# Designing a minibinder for a bacterial G/U mismatch-specific DNA glycosylase

Target, a bacterial G/U mismatch-specific DNA glycosylase: MTERRRNRPTRAELAAAHGTTVPDVLGPDLDVLFCGINPGLYSGWSGRHFARPGNRFWPALHAAGFTPRLLDPREQHLLPGLGLGITNLVDRATARADELTGAELREGGRALAAKLRVHRPRVLAVLGVTAYRQAFSRPHARIGPQDPGDAVAGVPVWVLPNPSGLNAHWDVRGIAAELRRMREAHGIPPAAAADDRSAEQSPSPPPSGRGSA

Starting binder: MSRAERLARMRTPEELERALEGWSIEELQEYLDREIGPERTRELKRRLQPPDEPFTLEQFKGLLISIAMMPVRRRRRERDDRRDRDRDRDRDR

Structure prediction before any mutation:
Amino acid sequence: MTERRRNRPTRAELAAAHGTTVPDVLGPDLDVLFCGINPGLYSGWSGRHFARPGNRFWPALHAAGFTPRLLDPREQHLLPGLGLGITNLVDRATARADELTGAELREGGRALAAKLRVHRPRVLAVLGVTAYRQAFSRPHARIGPQDPGDAVAGVPVWVLPNPSGLNAHWDVRGIAAELRRMREAHGIPPAAAADDRSAEQSPSPPPSGRGSA
Amino acid sequence: MSRAERLARMRTPEELERALEGWSIEELQEYLDREIGPERTRELKRRLQPPDEPFTLEQFKGLLISIAMMPVRRRRRERDDRRDRDRDRDRDR
């Protein structure tokens, strides 16, 4: 069968993507499971997560040190080898986030807990504070690490901004800074040759306060 | 040099993907069965997707790459932990 998919979808192809799903990206040894809200129509059409042009997920992931280079959404299958996975709270693709009901988000939270019992990442990264608040009935949750008592299936939670290019409050640098904070807090080394570059430049020199206390 | 020995030298998922170019699902399955055993391979496949959906070629490659990267990622974590302990010890002096 000849592949006919173009680099961008027509309006009709986007409309036909409504209600489609994007398979999770999973593996047996995850440092982080990233959890989006649900696929947009571009992602549903392409079969790839965070695929809409302008989505900040992939560039922020690289800038935070999770991938050795900027990955294309078509390369998402490389993520489990980097200790990374992707899922969503709600599986069905929609044109707008407000098409999702609170009941769907709460069921998504329960389904996510079931996935965490199987896949056991070091940390769950939920990409959207409003959806997190609804899915887990935590109306006061903020961006950042959540209290240990709010762990999901025993997995610590970090809430991050929605990486949509439409997010007026968080650019790539801001999202990347929060992602890097999460990576460092959970002891996840950078994927890039930055570790090798540091080793090439020799170990850090002795501290300037030699002989103190 | 065997296929397993060649893959064990790879340090990145991209290198592994390139080395797996042209492999069939059967070859990927045989590699996994040899490396971690057929029972463990079956268990991981069951965990990673519903039993009524076939494992695609891309999913097989992703699983193999993930398993091959485990020792690489473990060594990176161990190196990073030693570097952190050395920095902490130097600060305390």
């Amino acid at each position: 069968m000849t592949e006919r998919r173009r680099n961008r979808p027509t309006r009709a192809e986007l409309a036909a993507a409504h209600g489609t799903t994007v398979p999770d990206v999973l593996g047996p040894d995850l440092d982080v499971l990233f959890c989006g809200i649900n696929p947009g129509l571009y992602s549903g059409w392409s079969g790839r997560h965070f695929a809409r042009p302008g989505n900040r997920f992939w560039p922020a992931l690289h800038a935070a040190g999770f991938t050795p280079r900027l990955l294309d959404p078509r390369e998402q299958h490389l993520l489990p080898g980097l200790g990374l996975g992707i899922t969503n709270l709600v599986d069905r693709a929609t044109a707008r986030a407000d098409e999702l009901t609170g009941a769907e988000l709460r069921e998504g939270g329960r389904a996510l807990a079931a996935k965490l019992r199987v896949h056991r990442p070091r940390v769950l990264a939920v990409l959207g504070v409003t959806a997190y608040r609804q899915a887990f009935s935590r109306p006061h949750a903020r961006i950042g690490p959540q209290d240990p008592g709010d762990a999901v299936a025993g997995v610590p939670v970090w809430v991050l901004p929605n990486p949509s290019g439409l997010n007026a409050h968080w650019d790539v640098r801001g999202i990347a800074a929060e992602l890097r904070r999460m990576r460092e807090a959970h002891g996840i080394p950078p994927a890039a040759a930055a570790d090798d570059r540091s080793a090439e430049q020799s170990p850090s020199p002795p501290p300037s306060g030699r002989g103190s206390a | 040099m065997s296929r397993a020995e060649r893959l064990a030298r790879m340090r990145t998922p991209e290198e592994l993907e390139r080395a797996l170019e042209g492999w069939s699902i059967e070859e990927l399955q045989e590699y996994l069965d040899r490396e971690i055993g057929p029972e463990r391979t079956r268990e991981l496949k069951r965990r990673l997707q519903p039993p009524d959906e076939p494992f695609t070629l891309e999913q097989f490659k992703g699983l193999l790459i993930s398993i091959a990267m485990m020792p690489v990622r473990r060594r990176r974590r161990e190196r990073d932990d030693r570097r952190d302990r050395d920095r902490d010890r130097d600060r305390d002096r």

All structures and binding effects here are computational predictions, with no experimental measurements behind them.

## 1. E17R, P54R and M69W

In the binder's second helix, E17 hydrogen-bonds to target H77 and rests against L78. Binder P54, in a loop, has no consistent contact, while M69, in the fifth helix, touches target G81.

This candidate is a far poorer predicted binder than the starting design, with no reliable placement on the target. Charge reversal at 17 or bulk at 69 could be responsible, but their effects cannot be separated.

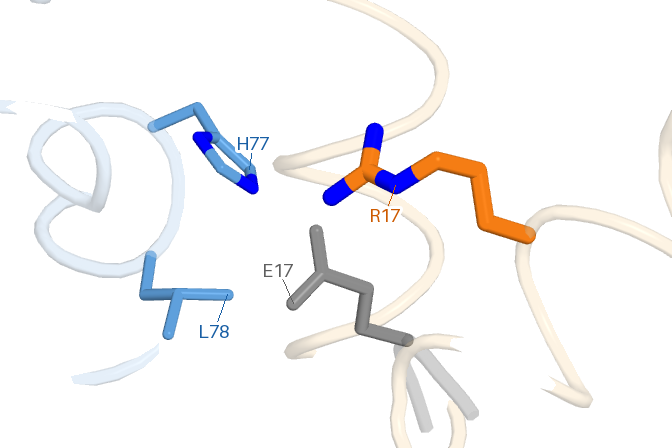
E17R overlaid on the earlier pose, with the old side chain gray, the new one orange, and target H77 and L78 blue. Each close-up shows one of several predicted models, with close polar atoms joined by dashes; only those that persist from model to model count as bonds in the text.

## 2. S66G

Binder S66, in the fifth helix, touches target P28 and P80 and hydrogen-bonds to the P80 backbone.

The mutation is predicted to be very harmful, and the binding arrangement becomes uncertain. Glycine lacks serine's hydroxyl and tends to destabilize helices; either could matter here.

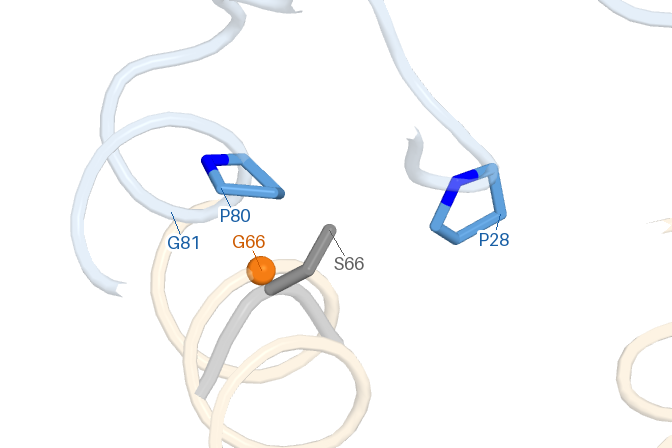
S66G overlaid on the earlier pose, near target P28, P80 and G81.

## 3. R73T

Further along that helix, binder R73 forms salt bridges with target D29 and D31, hydrogen-bonds to the D29 backbone and lies against L82.

The candidate ranks far lower. The binder shifts, and T73 finds no lasting partner. A short, neutral side chain probably cannot replace arginine's reach and charge at this acidic loop.

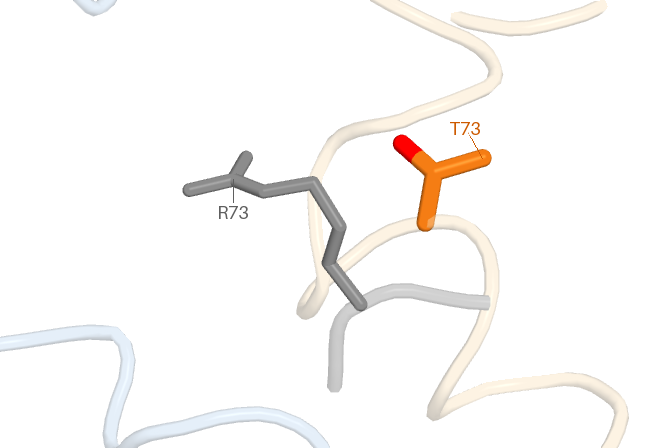
R73T with the old binder overlaid on the new pose, where no target residue is close enough to draw.

## 4. D80Y

Binder D80, also in the fifth helix, rests against P189 in a target loop.

The predicted effect is positive, and this candidate becomes the current lead. The binder repositions, with Y80 covering target G187, P189 and P190. A broad aromatic ring likely suits these nonpolar proline rings better than a small carboxylate does.

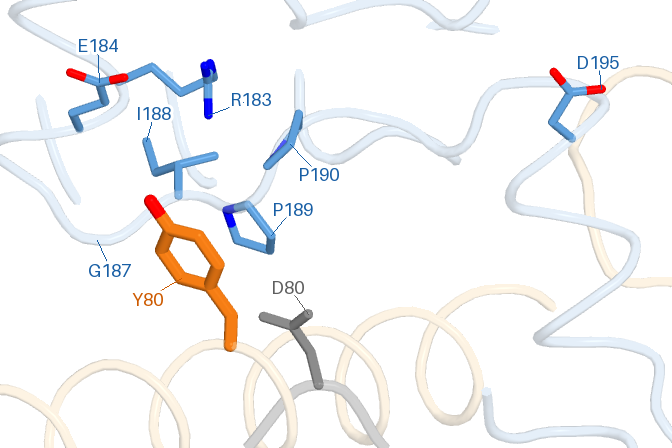
D80Y amid target residues including G187, I188, P189 and P190.

## 5. P13K, L44W and M69S

Binder P13, in the second helix, nestles against target L78, G81 and L82. Binder L44, in the fourth helix, grazes target P28, and binder M69 meets G81.

Together these mutations rank far below the current lead, and no dependable complex emerges. Losing nonpolar contact around target G81 is plausible, although the large tryptophan could also interfere.

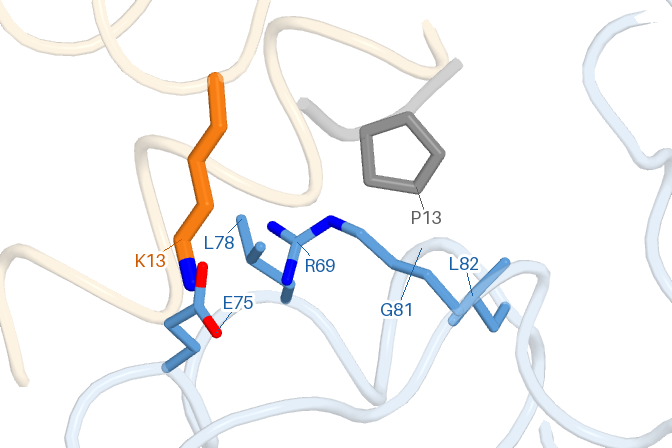
P13K overlaid on the earlier pose, near target L78, G81 and L82.

## 6. L48Q

From the binder's fourth helix, L48 contacts target L26 and G27.

The change is predicted to be harmless but brings no gain, so it is not kept. Q48 still touches L26. As the binder shifts, its S66 loses contact with target P28 and the hydrogen bond to P80. Glutamine's methylene groups may supply enough of leucine's packing.

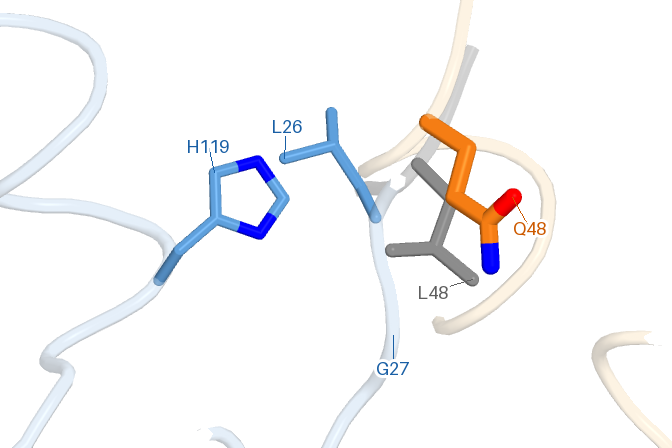
L48Q beside target L26, G27 and H119.

## 7. E14K

Binder E14, in the second helix, makes a salt bridge with target R69.

The lysine variant is a much poorer predicted binder and cannot be placed with confidence. Replacing attraction with repulsion between positive charges is the likely cause.

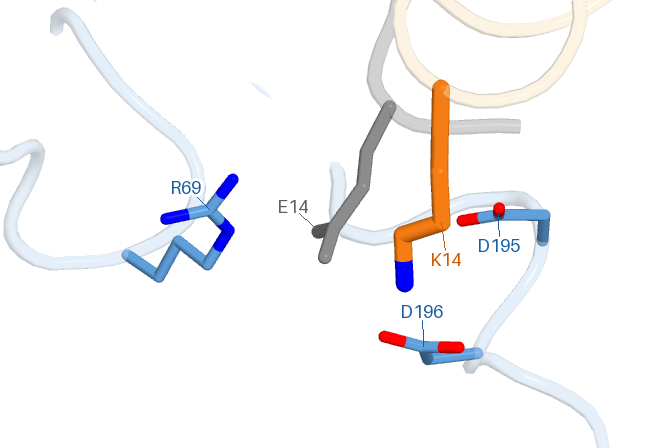
E14K near target R69, D195 and D196.

## 8. R11Q, E17Y and M69H

Binder R11, in a loop, only brushes target E200. Binder E17 engages target H77 and L78, and binder M69 lies against G81.

The predicted effect is strongly negative, leaving the binding mode unresolved. Every candidate that has changed M69 has fared badly, but always with other mutations, so that position cannot take the blame alone.

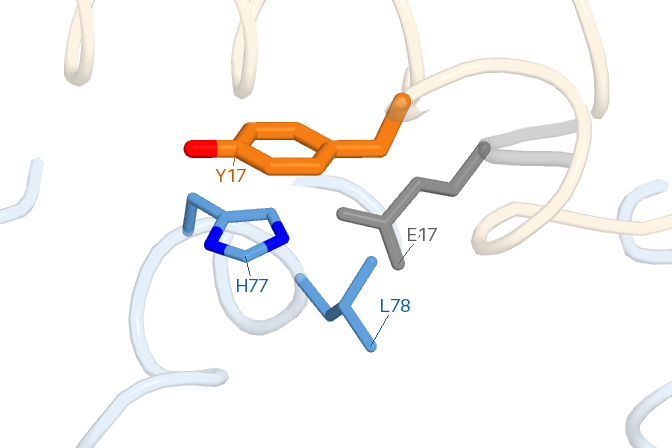
E17Y next to target H77 and L78.

## 9. R73A

In the current lead, binder R73 still bridges target D29 and D31, bonds to the D29 backbone and touches L82.

Alanine ranks lower. The binder moves, and A73 makes no persistent contact. Since alanine favors helices, both this result and the threonine result point to the loss of arginine's interactions as the likely cost.

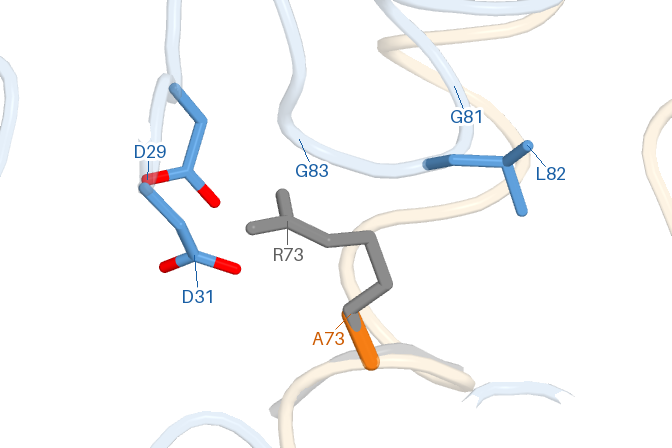
R73A with target D29, D31, G81, L82 and G83.

## 10. R76G

Binder R76, in the fifth helix, leans on target P189.

The ranking is essentially unchanged, and the current lead stays. In a shifted arrangement, G76 only skims P189, and binder E58 loses a hydrogen bond to target H77. This arginine seems dispensable, perhaps because binder Y80 also covers P189.

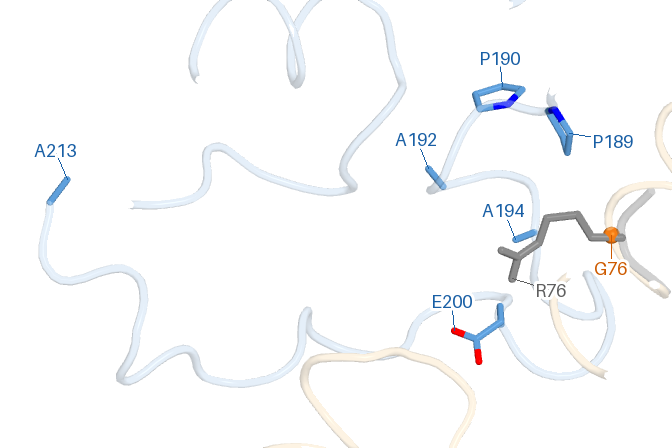
R76G near target P189, P190 and A192.

## 11. L63F

Binder L63, in the fifth helix, sits against target P28.

Phenylalanine is predicted to be highly harmful, and no convincing complex forms in the model. Its larger, rigid ring may crowd the target loop or disturb the binder's own packing.

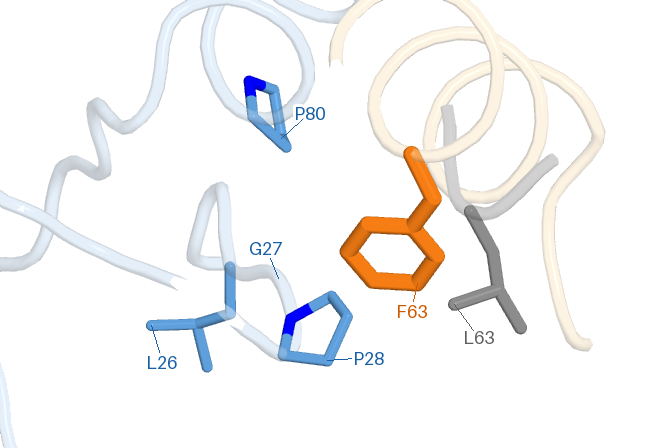
L63F overlaid on the earlier pose, near target L26, G27, P28 and P80.

## 12. R11Y, E14Q and I65M

Binder R11 grazes target E200, and binder E14 pairs with target R69. In the binder's fifth helix, I65 lightly touches target L78 and G81.

This combination ranks much lower, with no trustworthy placement. Like E14K, it removes the negative charge facing R69, which offers a shared explanation, though the other mutations may contribute.

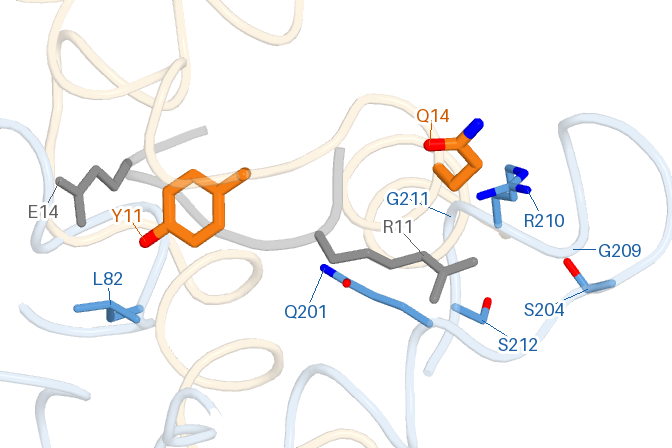
R11Y and E14Q overlaid on the earlier pose, with target residues including L82, Q201 and S204.

## 13. V72L

Binder V72 lies in the fifth helix without a regular target partner.

The predicted effect is neutral, and the mutation is not retained. Although the binder shifts, L72 likewise makes no sustained contact, so its extra carbon apparently adds little.

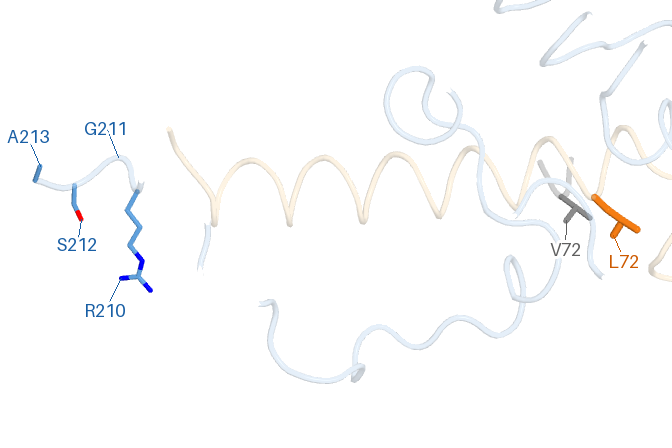
V72L near target R210, G211, S212 and A213.

## 14. E17D, L48Q and M70L

Binder E17 hydrogen-bonds to target H77 and touches L78. Binder L48 meets target L26 and G27, while M70, in the fifth helix, rests on target D29.

The candidate is a better predicted binder and becomes the current lead, carrying all three mutations forward with Y80. D17 and L70 preserve their predecessors' contacts. Q48 touches L26 and now hydrogen-bonds to its backbone.

Elsewhere, binder E58 trades its hydrogen bond to target H77 for one to Q76, binder R77 gains one to the target G187 backbone, and binder L63 and S66 lose contact with target P28. The new polar contacts may explain the gain, but no single mutation earns the credit: L48Q alone was neutral.

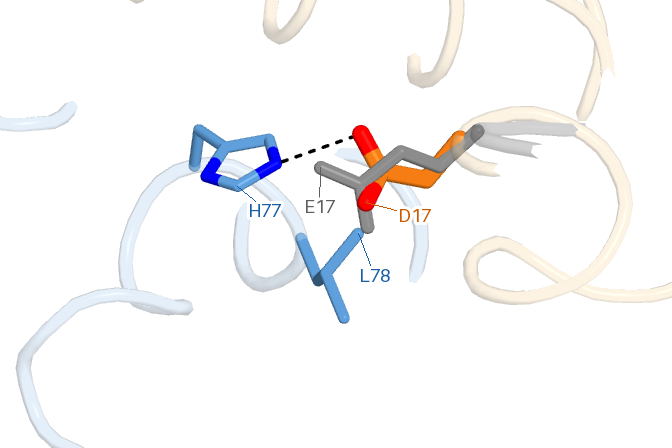
E17D beside target H77 and L78.

## 15. I67V

Binder I67, in the fifth helix, makes only glancing contact with target P28.

Valine ranks about level with the current lead and is not adopted. V67 has no stable target contact, while binder L70 now reaches P28, possibly offsetting a small loss.

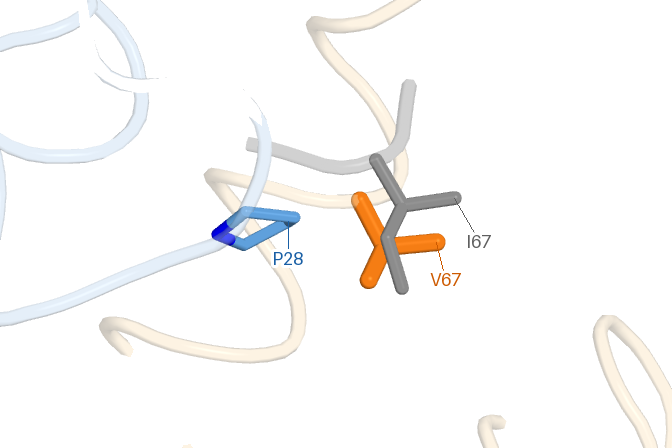
I67V near target P28.

## 16. R11W

In the current lead, the binder's loop residue R11 just brushes target Q201.

Tryptophan is predicted to be harmful and is not kept. The binder shifts, and W11 settles against target P203 and S204. Binder L70 gains contact with target P28 and binder R83 forms a salt bridge with target D195, but binder R77 loses its hydrogen bond to G187. The contacts do not clearly explain the decline; those with the target's probably flexible tail may be worth little.

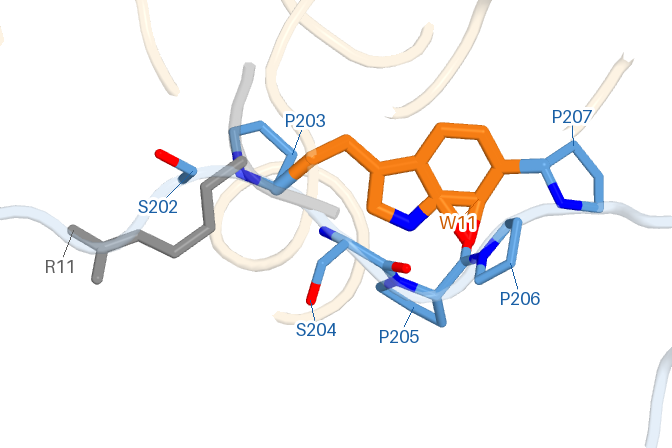
R11W with the old binder overlaid on the new pose, beside target S202 through P207.

## What this target wants from a binder

The best design is candidate 14, which carries E17D, L48Q, M70L and D80Y. It ranks above the start and has a confidently predicted interface.

Final binder: MSRAERLARMRTPEELDRALEGWSIEELQEYLDREIGPERTRELKRRQQPPDEPFTLEQFKGLLISIAMLPVRRRRRERYDRRDRDRDRDRDR

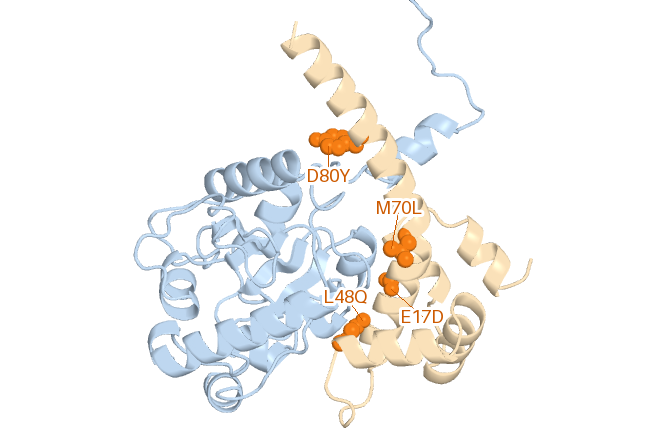
The final complex, with the target pale blue, the binder pale orange and the side chains changed from the start shown as orange spheres.

The predictions favor matching charges: arginine at binder position 73 for the target's D29/D31 loop, and glutamate at 14 for target R69. They also favor an aromatic tyrosine at 80 over target P189 and P190, a small serine at 66 against target P80, and leucine over phenylalanine at 63.

Other preferences are less certain because they were not isolated. The best model keeps nonpolar P13 and M69 around target G81, and combines an acid at 17 beside target H77, glutamine at 48 by the L26 backbone, and leucine at 70 against D29. Binder E58 and R77, never mutated, form salt bridges with target R48 and D31, respectively.

Binder positions 67, 72 and 76 tolerate the substitutions tried. The predictions argue against shortening R73, reversing the charge at 14, or introducing glycine at 66, phenylalanine at 63 or tryptophan at 11.